# Reading a nanobody interface on a Pseudomonas LuxR-family protein

The surface this nanobody covers is a mostly helical patch near the N-terminus of its target, a LuxR-family regulatory protein from Pseudomonas. Aromatic and aliphatic side chains lie there among polar and charged ones, with loops along the edges. All structures and binding effects described here are inferred by computation, not observed in experiments.

Target sequence: MLTPREFHALSLIARGCTDRDISALLCVSLSTSRKYREHLHTKLSLNKSAQLAIYYLEAFPIPDPTNKNQLTSTKLSDRELQIVQLFAQGLSDKEVARKLGISDLTVRKHRSNMQSKLATSNICGLLYEAVANGWLALPLGALAKTDNAADRATAAAVGQGQGRLLS

Starting nanobody: EVQLVESGGGTVQPGGSLRLSCEVSGTILSIIFLGWDRQAPGKQRELVATIASAGNTFYADSVKGRFAISRDKDKNTVYLEMNNLKPEDTAVYYCDVGYVDRNTGRLERSWGQGTQVTVSS

Here is the predicted structure of the unmutated complex.
């Protein structure tokens, strides 16, 4: 179970707060905020920052979806949507590049463009805003699908069908 | 800008109970978390309990099973039921809020002025 401090730190990390932001908001040293981030990776057995954000968003859903439909007129391109879905699965830039058959540099450029469009500075904030704007549907269903290659058609159907938003 | 109004502190004997409450008001667009910190003399401030906007609760190990946090969402009021109190629970207890400010749109954190809890025989 998470302690109150661990929950506070995780909630800020998931929203894309930097270690400096966490230091200011939690009134701790910069080195302590870094230790919180490292500790959460270890405690939750999640190796990637993207996984912390998705864990948070699945465990503690956004309680009142903001009416953000028209706050940004910006849309993600089809390629950007593919990439953000792979980032949500915990893939690195290199792994995304390999899976899509494009260069690491091209993936990094797409990530930078998405971060600019969504006004966020890191992968956690990118994923948080993607969920908040409806570009990602949660839960991803990753646990059931990672064990069973025979259900690839089911995963495609979930991604194809009207995504069930968190209720 | 928020206001945090705490009440319910006092002096009790070991094994006693107290109920703290805190009303939170001001320029709040949304609540991220509400909770309680405490600071004993000569000690660092520590988080003892928090409640997420979704209603999930989290406790420090030292109070788990003895303290219960709850929320009245209509008034942004948070409560701390403290049972089986021990001398080491003696501290100033601060109401604690993390929120998105309505005027700036930024994440902010605020605490109240605190209420004294004293557990003595």
């Amino acid at each position: 179970m998470l302690t109150p401090r661990e929950f506070h730190a995780l909630s800020l990390i998931a929203r894309g707060c930097t270690d400096r932001d966490i230091s200011a908001l939690l009134c701790v040293s910069l080195s302590t905020s870094r230790k919180y981030r490292e500790h959460l990776h270890t405690k939750l057995s999640l190796n990637k920052s993207a996984q912390l954000a998705i864990y948070y968003l699945e465990a503690f859903p956004i309680p009142d979806p903001t009416n953000k439909n028209q706050l940004t007129s910006t849309k993600l391109s089809d390629r950007e949507l593919q990439i953000v879905q792979l980032f949500a699965q915990g893939l690195s830039d290199k792994e995304v590049a390999r899976k899509l058959g494009i260069s690491d540099l091209t993936v990094r450029k797409h990530r930078s463009n998405m971060q600019s469009k969504l006004a966020t500075s890191n992968i956690c904030g990118l994923l948080y805003e993607a969920v908040a704007n409806g570009w990602l549907a949660l839960p991803l269903g990753a646990l059931a699908k990672t064990d069973n290659a025979a259900d690839r058609a089911t995963a495609a159907a979930v991604g194809q069908g009207q995504g069930r938003l968190l209720s | 800008e928020v206001q945090l109004v705490e009440s319910g502190g006092g002096t009790v004997q070991p094994g006693g109970s107290l109920r703290l409450s805190c009303e939170v008001s001001g320029t709040i667009l949304s609540i991220i978390f509400l909770g309680w910190d405490r600071q004993a003399p000569g000690k660092q401030r520590e988080l003892v309990a928090t409640i997420a906007s979704a209603g999930n609760t989290f406790y420090a190990d030292s109070v788990k099973g003895r303290f219960a946090i709850s929320r009245d969402k209509d008034k942004n009021t948070v409560y701390l039921e403290m049972n089986n109190l021990k001398p080491e629970d003696t501290a100033v207890y601060y109401c604690d809020v993390g929120y998105v400010d309505r005027n700036t749109g930024r994440l902010e954190r605020s605490w109240g002025q605190g209420t004294q809890v004293t557990v003595s025989s």

Numbering is sequential along each chain and follows no antibody scheme. Every mutation is in the nanobody, and each design is built on and compared with the current lead, the best design so far.

## CDR1 and CDR2 on the helical face

What happens when CDR1 takes three mutations: serine 30 to arginine, isoleucine 32 to glutamate and phenylalanine 33 to tryptophan?

Prediction: The design outperforms the starting nanobody in silico and becomes the current lead. Ile32 lies against the target's Arg15, whereas Glu32 hydrogen-bonds to the target's Tyr56 and Tyr128. Trp33 keeps the phenylalanine's contacts with target Phe7 and His8, reaches Leu12 and adds a hydrogen bond to His8. Arg30, replacing a serine with no lasting contact, sits near the like-charged Arg15. The new polar bonds plausibly help, but the pose also shifts, and no single mutation can be credited.

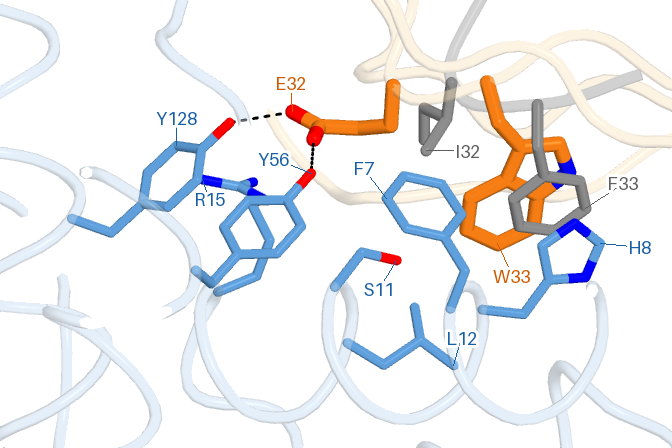
Phenylalanine 33 to tryptophan and isoleucine 32 to glutamate near target Phe7, His8, Arg15, Tyr56 and Tyr128, with old side chains gray, new ones orange and target residues blue. These views use one predicted model apiece and draw its polar contacts as dashes; the discussion ignores those that don't recur across predictions.

How does phenylalanine 58 to glutamate, in CDR2, fare?

Prediction: It underperforms the current lead by a wide margin in silico. Phe58 rests against the target's Leu2, Pro4, Phe7 and Phe60, while the glutamate variant cannot be placed reliably at all. That nonpolar cluster offers a carboxylate little in exchange for its lost water, which probably explains the result.

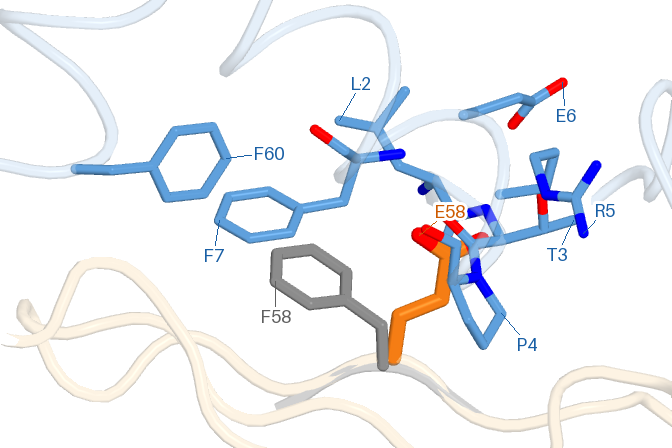
Phenylalanine 58 to glutamate, overlaid on the earlier design's pose, beside target Leu2, Pro4, Phe7 and Phe60.

## Around the target's Arg15 and His8

What follows from leucine 29 to asparagine in CDR1 together with valine 100 to threonine in CDR3?

Prediction: This pair outperforms the current lead in silico, and both mutations are carried forward. Val100 only grazes the target's Arg15; threonine has a similar shape but carries a hydroxyl, which hydrogen-bonds to it. The nanobody's Glu32 also gains a salt bridge with Arg15. Position 29 stays peripheral, brushing target Lys68 before and Asn67 after. Better pairing of Arg15 is a likely explanation, although the mutations are not separated.

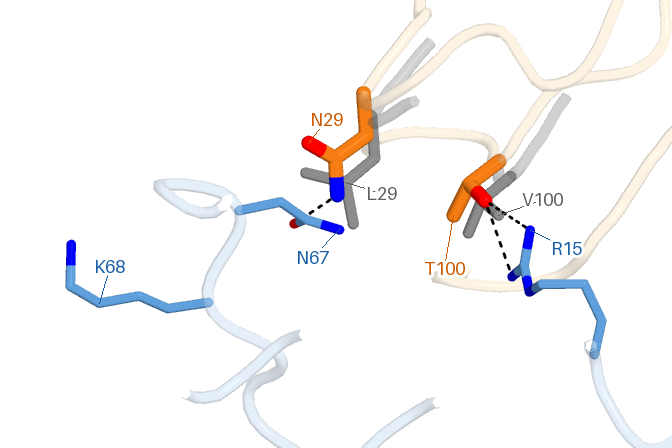
Leucine 29 to asparagine and valine 100 to threonine, with target Arg15, Asn67 and Lys68.

What is the effect of tryptophan 33 to tyrosine in CDR1?

Prediction: The design heavily underperforms in silico. In the current lead, Trp33 hydrogen-bonds to the target's His8 and lies against His8, Ser11 and Leu12. Tyr33 touches Phe7 and His8 but makes no hydrogen bond, and the nanobody's Arg30 loses contact with target Tyr128. Being aromatic seems insufficient here: tryptophan's broader ring system and its NH group apparently fit better.

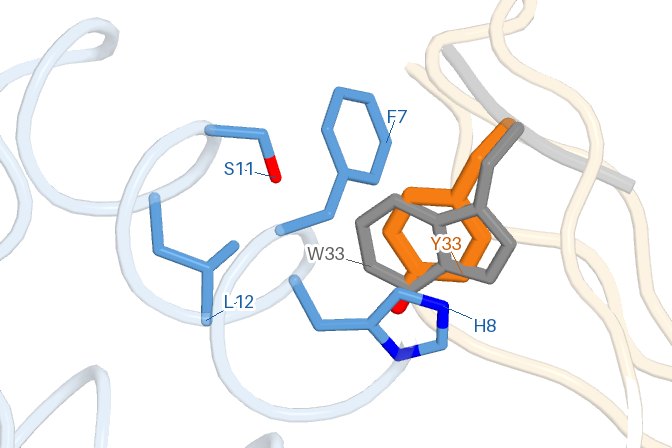
Tryptophan 33 to tyrosine beside target Phe7, His8, Ser11 and Leu12.

How does tryptophan 33 to leucine perform alongside threonine 50 to asparagine in CDR2?

Prediction: In silico, it underperforms the current lead severely. No dependable pose emerges, so new contacts cannot be described. Both original residues hydrogen-bond to the target's His8, and Thr50 also sits against Pro4 and Phe7. Changing both partners of His8 may undo the middle of the interface, though each mutation's share is unknown.

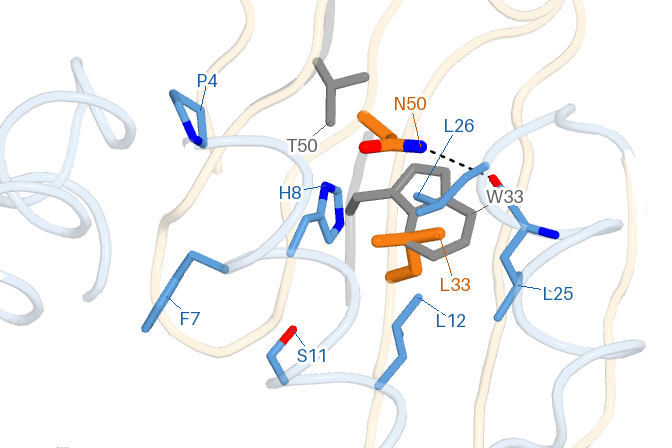
Tryptophan 33 to leucine and threonine 50 to asparagine, with target Pro4, Phe7, His8, Ser11 and Leu12.

What comes of arginine 30 to leucine in CDR1, with threonine 100 to isoleucine and leucine 107 to tyrosine in CDR3?

Prediction: The design roughly matches the current lead in silico and is not adopted. Leu30 leaves the target's Arg15 and Tyr128 for Pro63, and Ile100 swaps the hydrogen bond to Arg15 for simple contact. Tyr107 retains the leucine's contacts with target Leu12 and Arg15, reaches Cys17 and hydrogen-bonds to Ser11. The nanobody's Trp33 gains Phe7 but loses Leu12 and its bond to His8. Gains and losses may cancel, so neither Arg30 nor Thr100 appears indispensable.

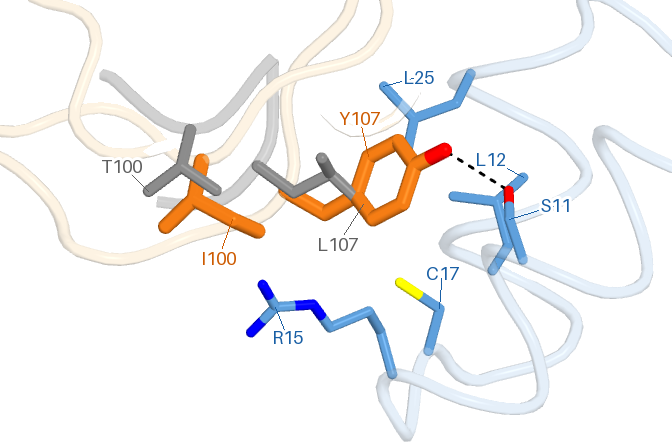
Leucine 107 to tyrosine and threonine 100 to isoleucine near target Ser11, Leu12, Arg15 and Cys17.

## CDR3 and CDR1 along the target helix

How does glycine 98 to leucine, in CDR3, compare?

Prediction: It outperforms the current lead in silico and takes its place. Glycine makes no persistent contact, whereas Leu98 settles against the target's Leu12, probably filling an unused nonpolar space. The nanobody's Trp33 and Leu107 give up their own contacts with Leu12. Trp33 now touches target Phe7 and hydrogen-bonds to Ser11 instead of His8, while Glu32 gains packing against Tyr128.

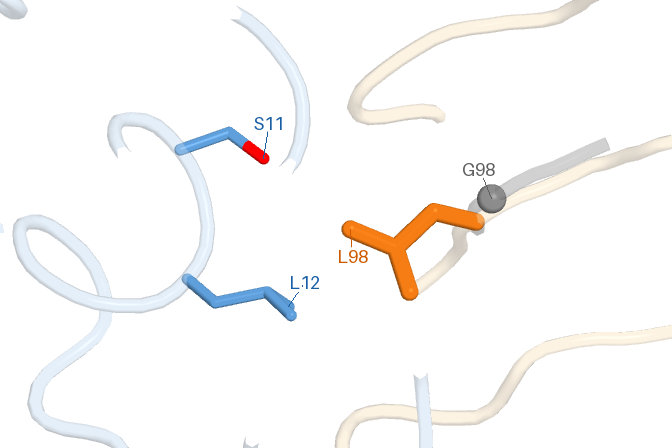
Glycine 98 to leucine beside target Ser11 and Leu12.

What happens with glutamate 32 to isoleucine and tryptophan 33 to phenylalanine, the starting CDR1 residues?

Prediction: The pair underperforms the current lead by a large margin in silico. Ile32 still touches the target's Arg15 but cannot make the salt bridge or the hydrogen bonds to Tyr56 and Tyr128. Phe33 keeps Phe7 and His8 without bonding to Ser11. The nanobody's Arg30 also loses the hydrogen bond to target Tyr128 and the salt bridge with Glu129 that it has in the current lead. These residues seem to work as one polar network.

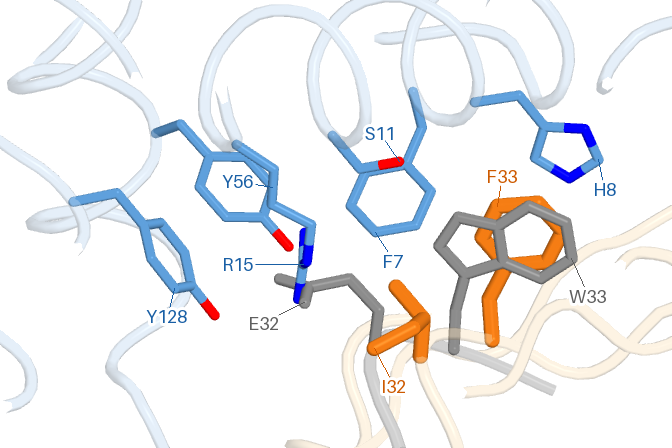
Glutamate 32 to isoleucine and tryptophan 33 to phenylalanine among target Phe7, His8, Ser11, Arg15, Tyr56 and Tyr128.

What results from aspartate 96 to arginine and leucine 98 to tyrosine, both in CDR3?

Prediction: This design also underperforms sharply in silico. Tyr98 leaves the target's Leu12 for Leu25 and Leu26, hydrogen-bonding to the Leu25 backbone. The nanobody's Glu32 loses its bond to target Tyr56 and its packing on Tyr128. Position 96 hardly meets target His8 with either side chain, but its charge is reversed, so the loss cannot be pinned on the tyrosine.

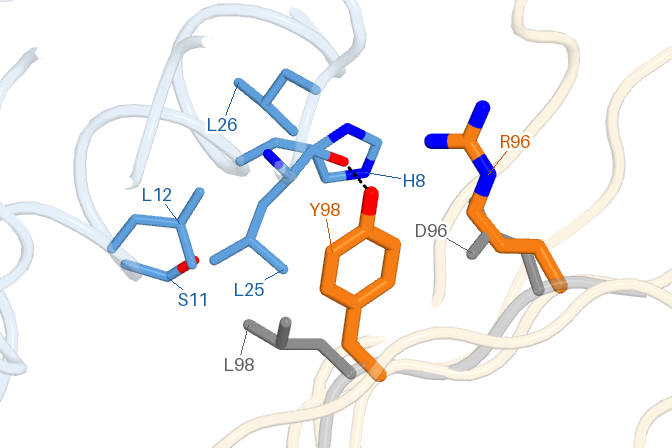
Leucine 98 to tyrosine and aspartate 96 to arginine, with target His8, Leu12, Leu25 and Leu26.

## The flanks of the interface and their neighbors

What does tyrosine 59 to glycine do in CDR2?

Prediction: Performance in silico is essentially unchanged, and the current lead stays. Either residue merely skims the target's Pro4. Although the pose shifts, this ring seems to contribute little to predicted binding, unlike that of the adjacent Phe58.

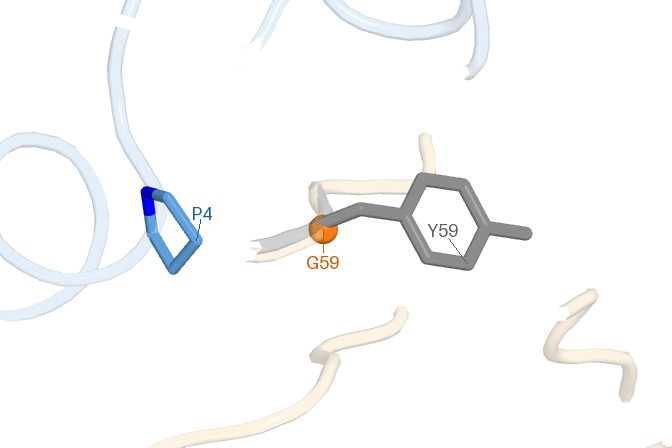
Tyrosine 59 to glycine near target Pro4, with the old binder overlaid on the new pose.

How does aspartate 96 to arginine fare by itself?

Prediction: Alone, it underperforms the current lead greatly in silico, enough to account for the earlier paired result. Its own marginal contact with the target's His8 is unchanged and explains little. However, the pose moves, the nanobody's Ala54 leaves target Pro61, and its Arg109 loses a hydrogen bond to the target's Leu25 backbone. A long, positive side chain may disturb how CDR3 is held.

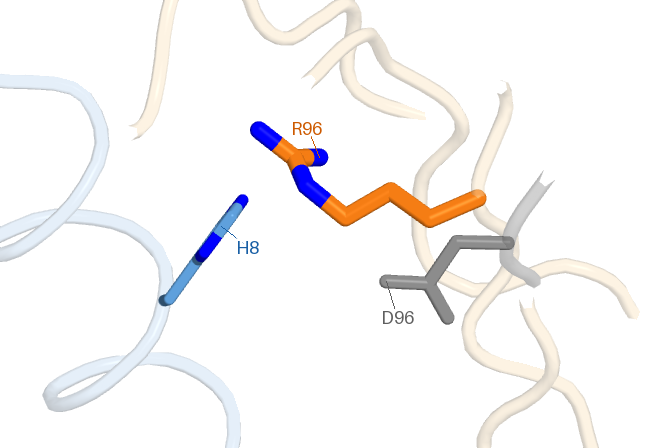
Aspartate 96 to arginine near target His8.

What about alanine 52 to valine with serine 53 to alanine, in CDR2?

Prediction: The design underperforms in silico. Val52 adds the target's Phe60 to an existing contact with Phe7, and position 53 stays against Pro63. Yet the nanobody's Ala54 loses target Pro61, and Arg30 loses its salt bridge with target Glu129. The branched valine may crowd this spot, or the serine hydroxyl may help shape the loop.

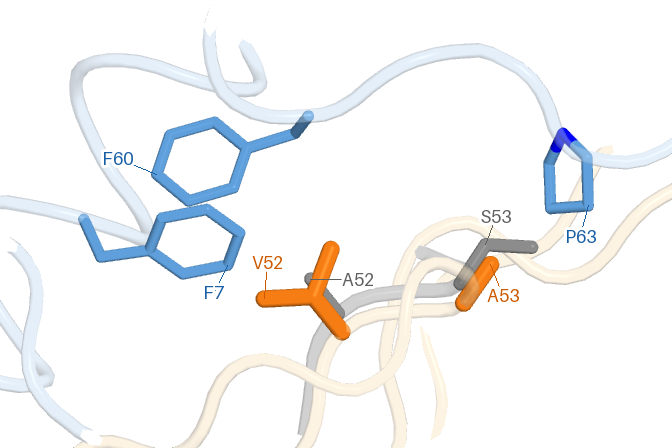
Alanine 52 to valine and serine 53 to alanine beside target Phe7, Phe60 and Pro63.

What happens in CDR1 when asparagine 29 to aspartate accompanies glutamate 32 to isoleucine and tryptophan 33 to phenylalanine?

Prediction: It underperforms the current lead in silico, though less steeply than the latter two mutations alone. The same polar links from positions 30, 32 and 33 disappear, and framework Trp111 again touches the target's Cys27 without making up for them. Neither residue at 29 engages the target consistently, so contacts do not explain the milder loss.

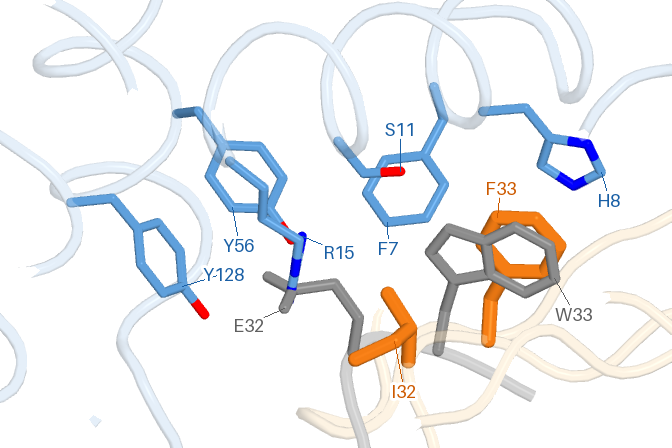
Glutamate 32 to isoleucine and tryptophan 33 to phenylalanine, shown with target Phe7, His8, Ser11, Arg15, Tyr56 and Tyr128.

## Across the binding loops

How does tryptophan 33 to isoleucine perform with the CDR3 mutations leucine 107 to glutamine and arginine 109 to tryptophan?

Prediction: The combination underperforms drastically in silico. The modelled pose is too uncertain to read contacts from. In the current lead, Trp33 covers the target's Phe7 and His8, Leu107 lies along Arg15, and Arg109 both touches Leu25 and bonds to its backbone. Losing the tryptophan could suffice, given the tyrosine result, so the CDR3 mutations cannot be judged individually.

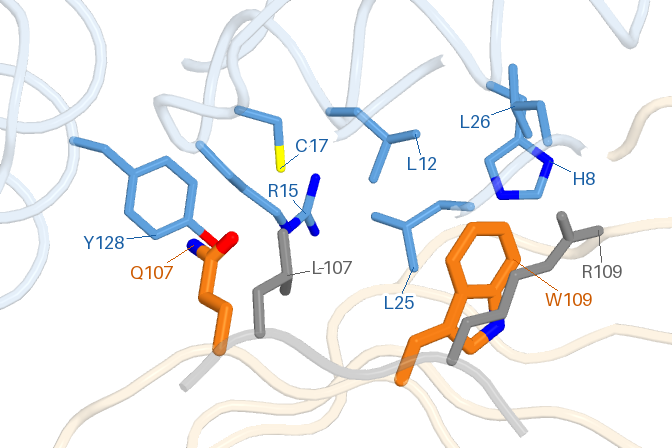
Arginine 109 to tryptophan and leucine 107 to glutamine near target Leu12, Arg15, Cys17 and Leu25.

What follows from threonine 50 to phenylalanine and phenylalanine 58 to isoleucine in CDR2, plus leucine 98 to isoleucine in CDR3?

Prediction: In silico, this design underperforms the current lead by far. Phe50 holds no stable contact, forfeiting threonine's hydrogen bond to the target's His8. Ile58 keeps Pro4 and Phe7 and gains His8 but loses Leu2 and Phe60, while Ile98 moves from Leu12 to Leu25. In the shifted pose, the nanobody's Asn56 bonds to target Tyr56, but Glu32 loses both tyrosine hydrogen bonds. Shape evidently matters as well as hydrophobicity.

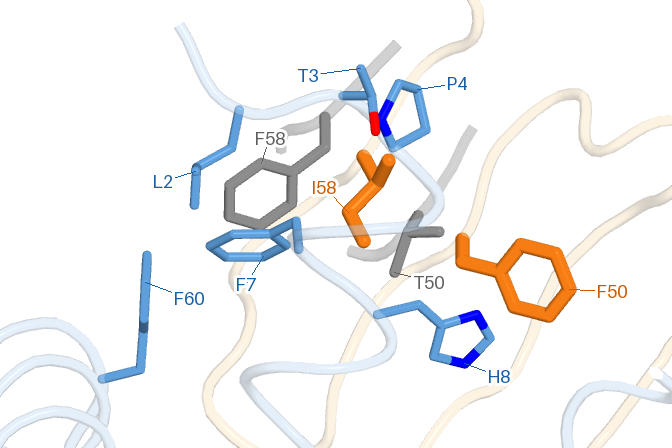
Phenylalanine 58 to isoleucine and threonine 50 to phenylalanine among target Leu2, Pro4, Phe7, His8 and Phe60.

What is the effect of glutamate 32 to proline in CDR1, with serine 53 to aspartate and asparagine 56 to leucine in CDR2?

Prediction: A large drop results, with the design underperforming the current lead in silico. Pro32 keeps only a nonpolar contact with the target's Arg15, and the nanobody's Arg30 again loses its links to target Tyr128 and Glu129. Asp53 remains against target Pro63, and Leu56 adds Ala150 to its contact with Phe60. The pattern echoes the other designs that replace Glu32, making that mutation the likeliest cause.

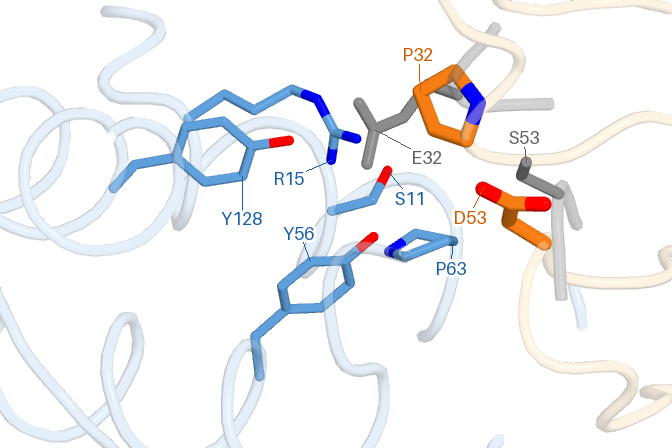
Glutamate 32 to proline and serine 53 to aspartate, with target Arg15, Tyr56, Pro63 and Tyr128.

## What this target wants

The best design overall is the lead established by glycine 98 to leucine, which also carries Asn29, Arg30, Glu32, Trp33 and Thr100. It far outperforms the starting nanobody in silico, with a confidently predicted interface.

Final nanobody: EVQLVESGGGTVQPGGSLRLSCEVSGTINRIEWLGWDRQAPGKQRELVATIASAGNTFYADSVKGRFAISRDKDKNTVYLEMNNLKPEDTAVYYCDVLYTDRNTGRLERSWGQGTQVTVSS

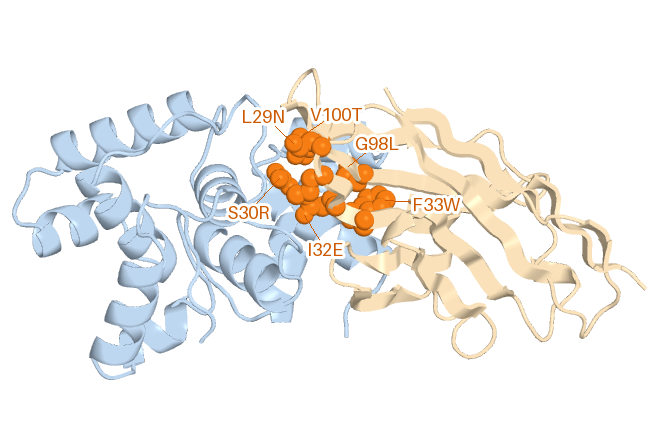
The whole final complex, with the target pale blue, the binder pale orange and side chains that differ from the start as orange spheres.

The predictions favor a nonpolar core bordered by well-paired polar groups. On the nanobody, that means tryptophan at 33 over the target's Phe7, His8 and Ser11, phenylalanine at 58 against Leu2, Pro4, Phe7 and Phe60, and leucine at 98 on Leu12. Single mutations support each of these choices. Combined mutations point to glutamate at 32, facing the target's Arg15, Tyr56 and Tyr128, and to a small hydrogen-bonding threonine at 50 beside His8. Arg30 and Thr100 add polar links but can be exchanged in at least one combination, and position 59 tolerates losing its side chain.

The predictions disfavor glutamate at 58, smaller side chains at 33, nonpolar residues at 32 and arginine in place of Asp96, even though that position scarcely reaches the target. Extra contacts at the edges are not predicted to compensate for disrupting the CDR1 polar network.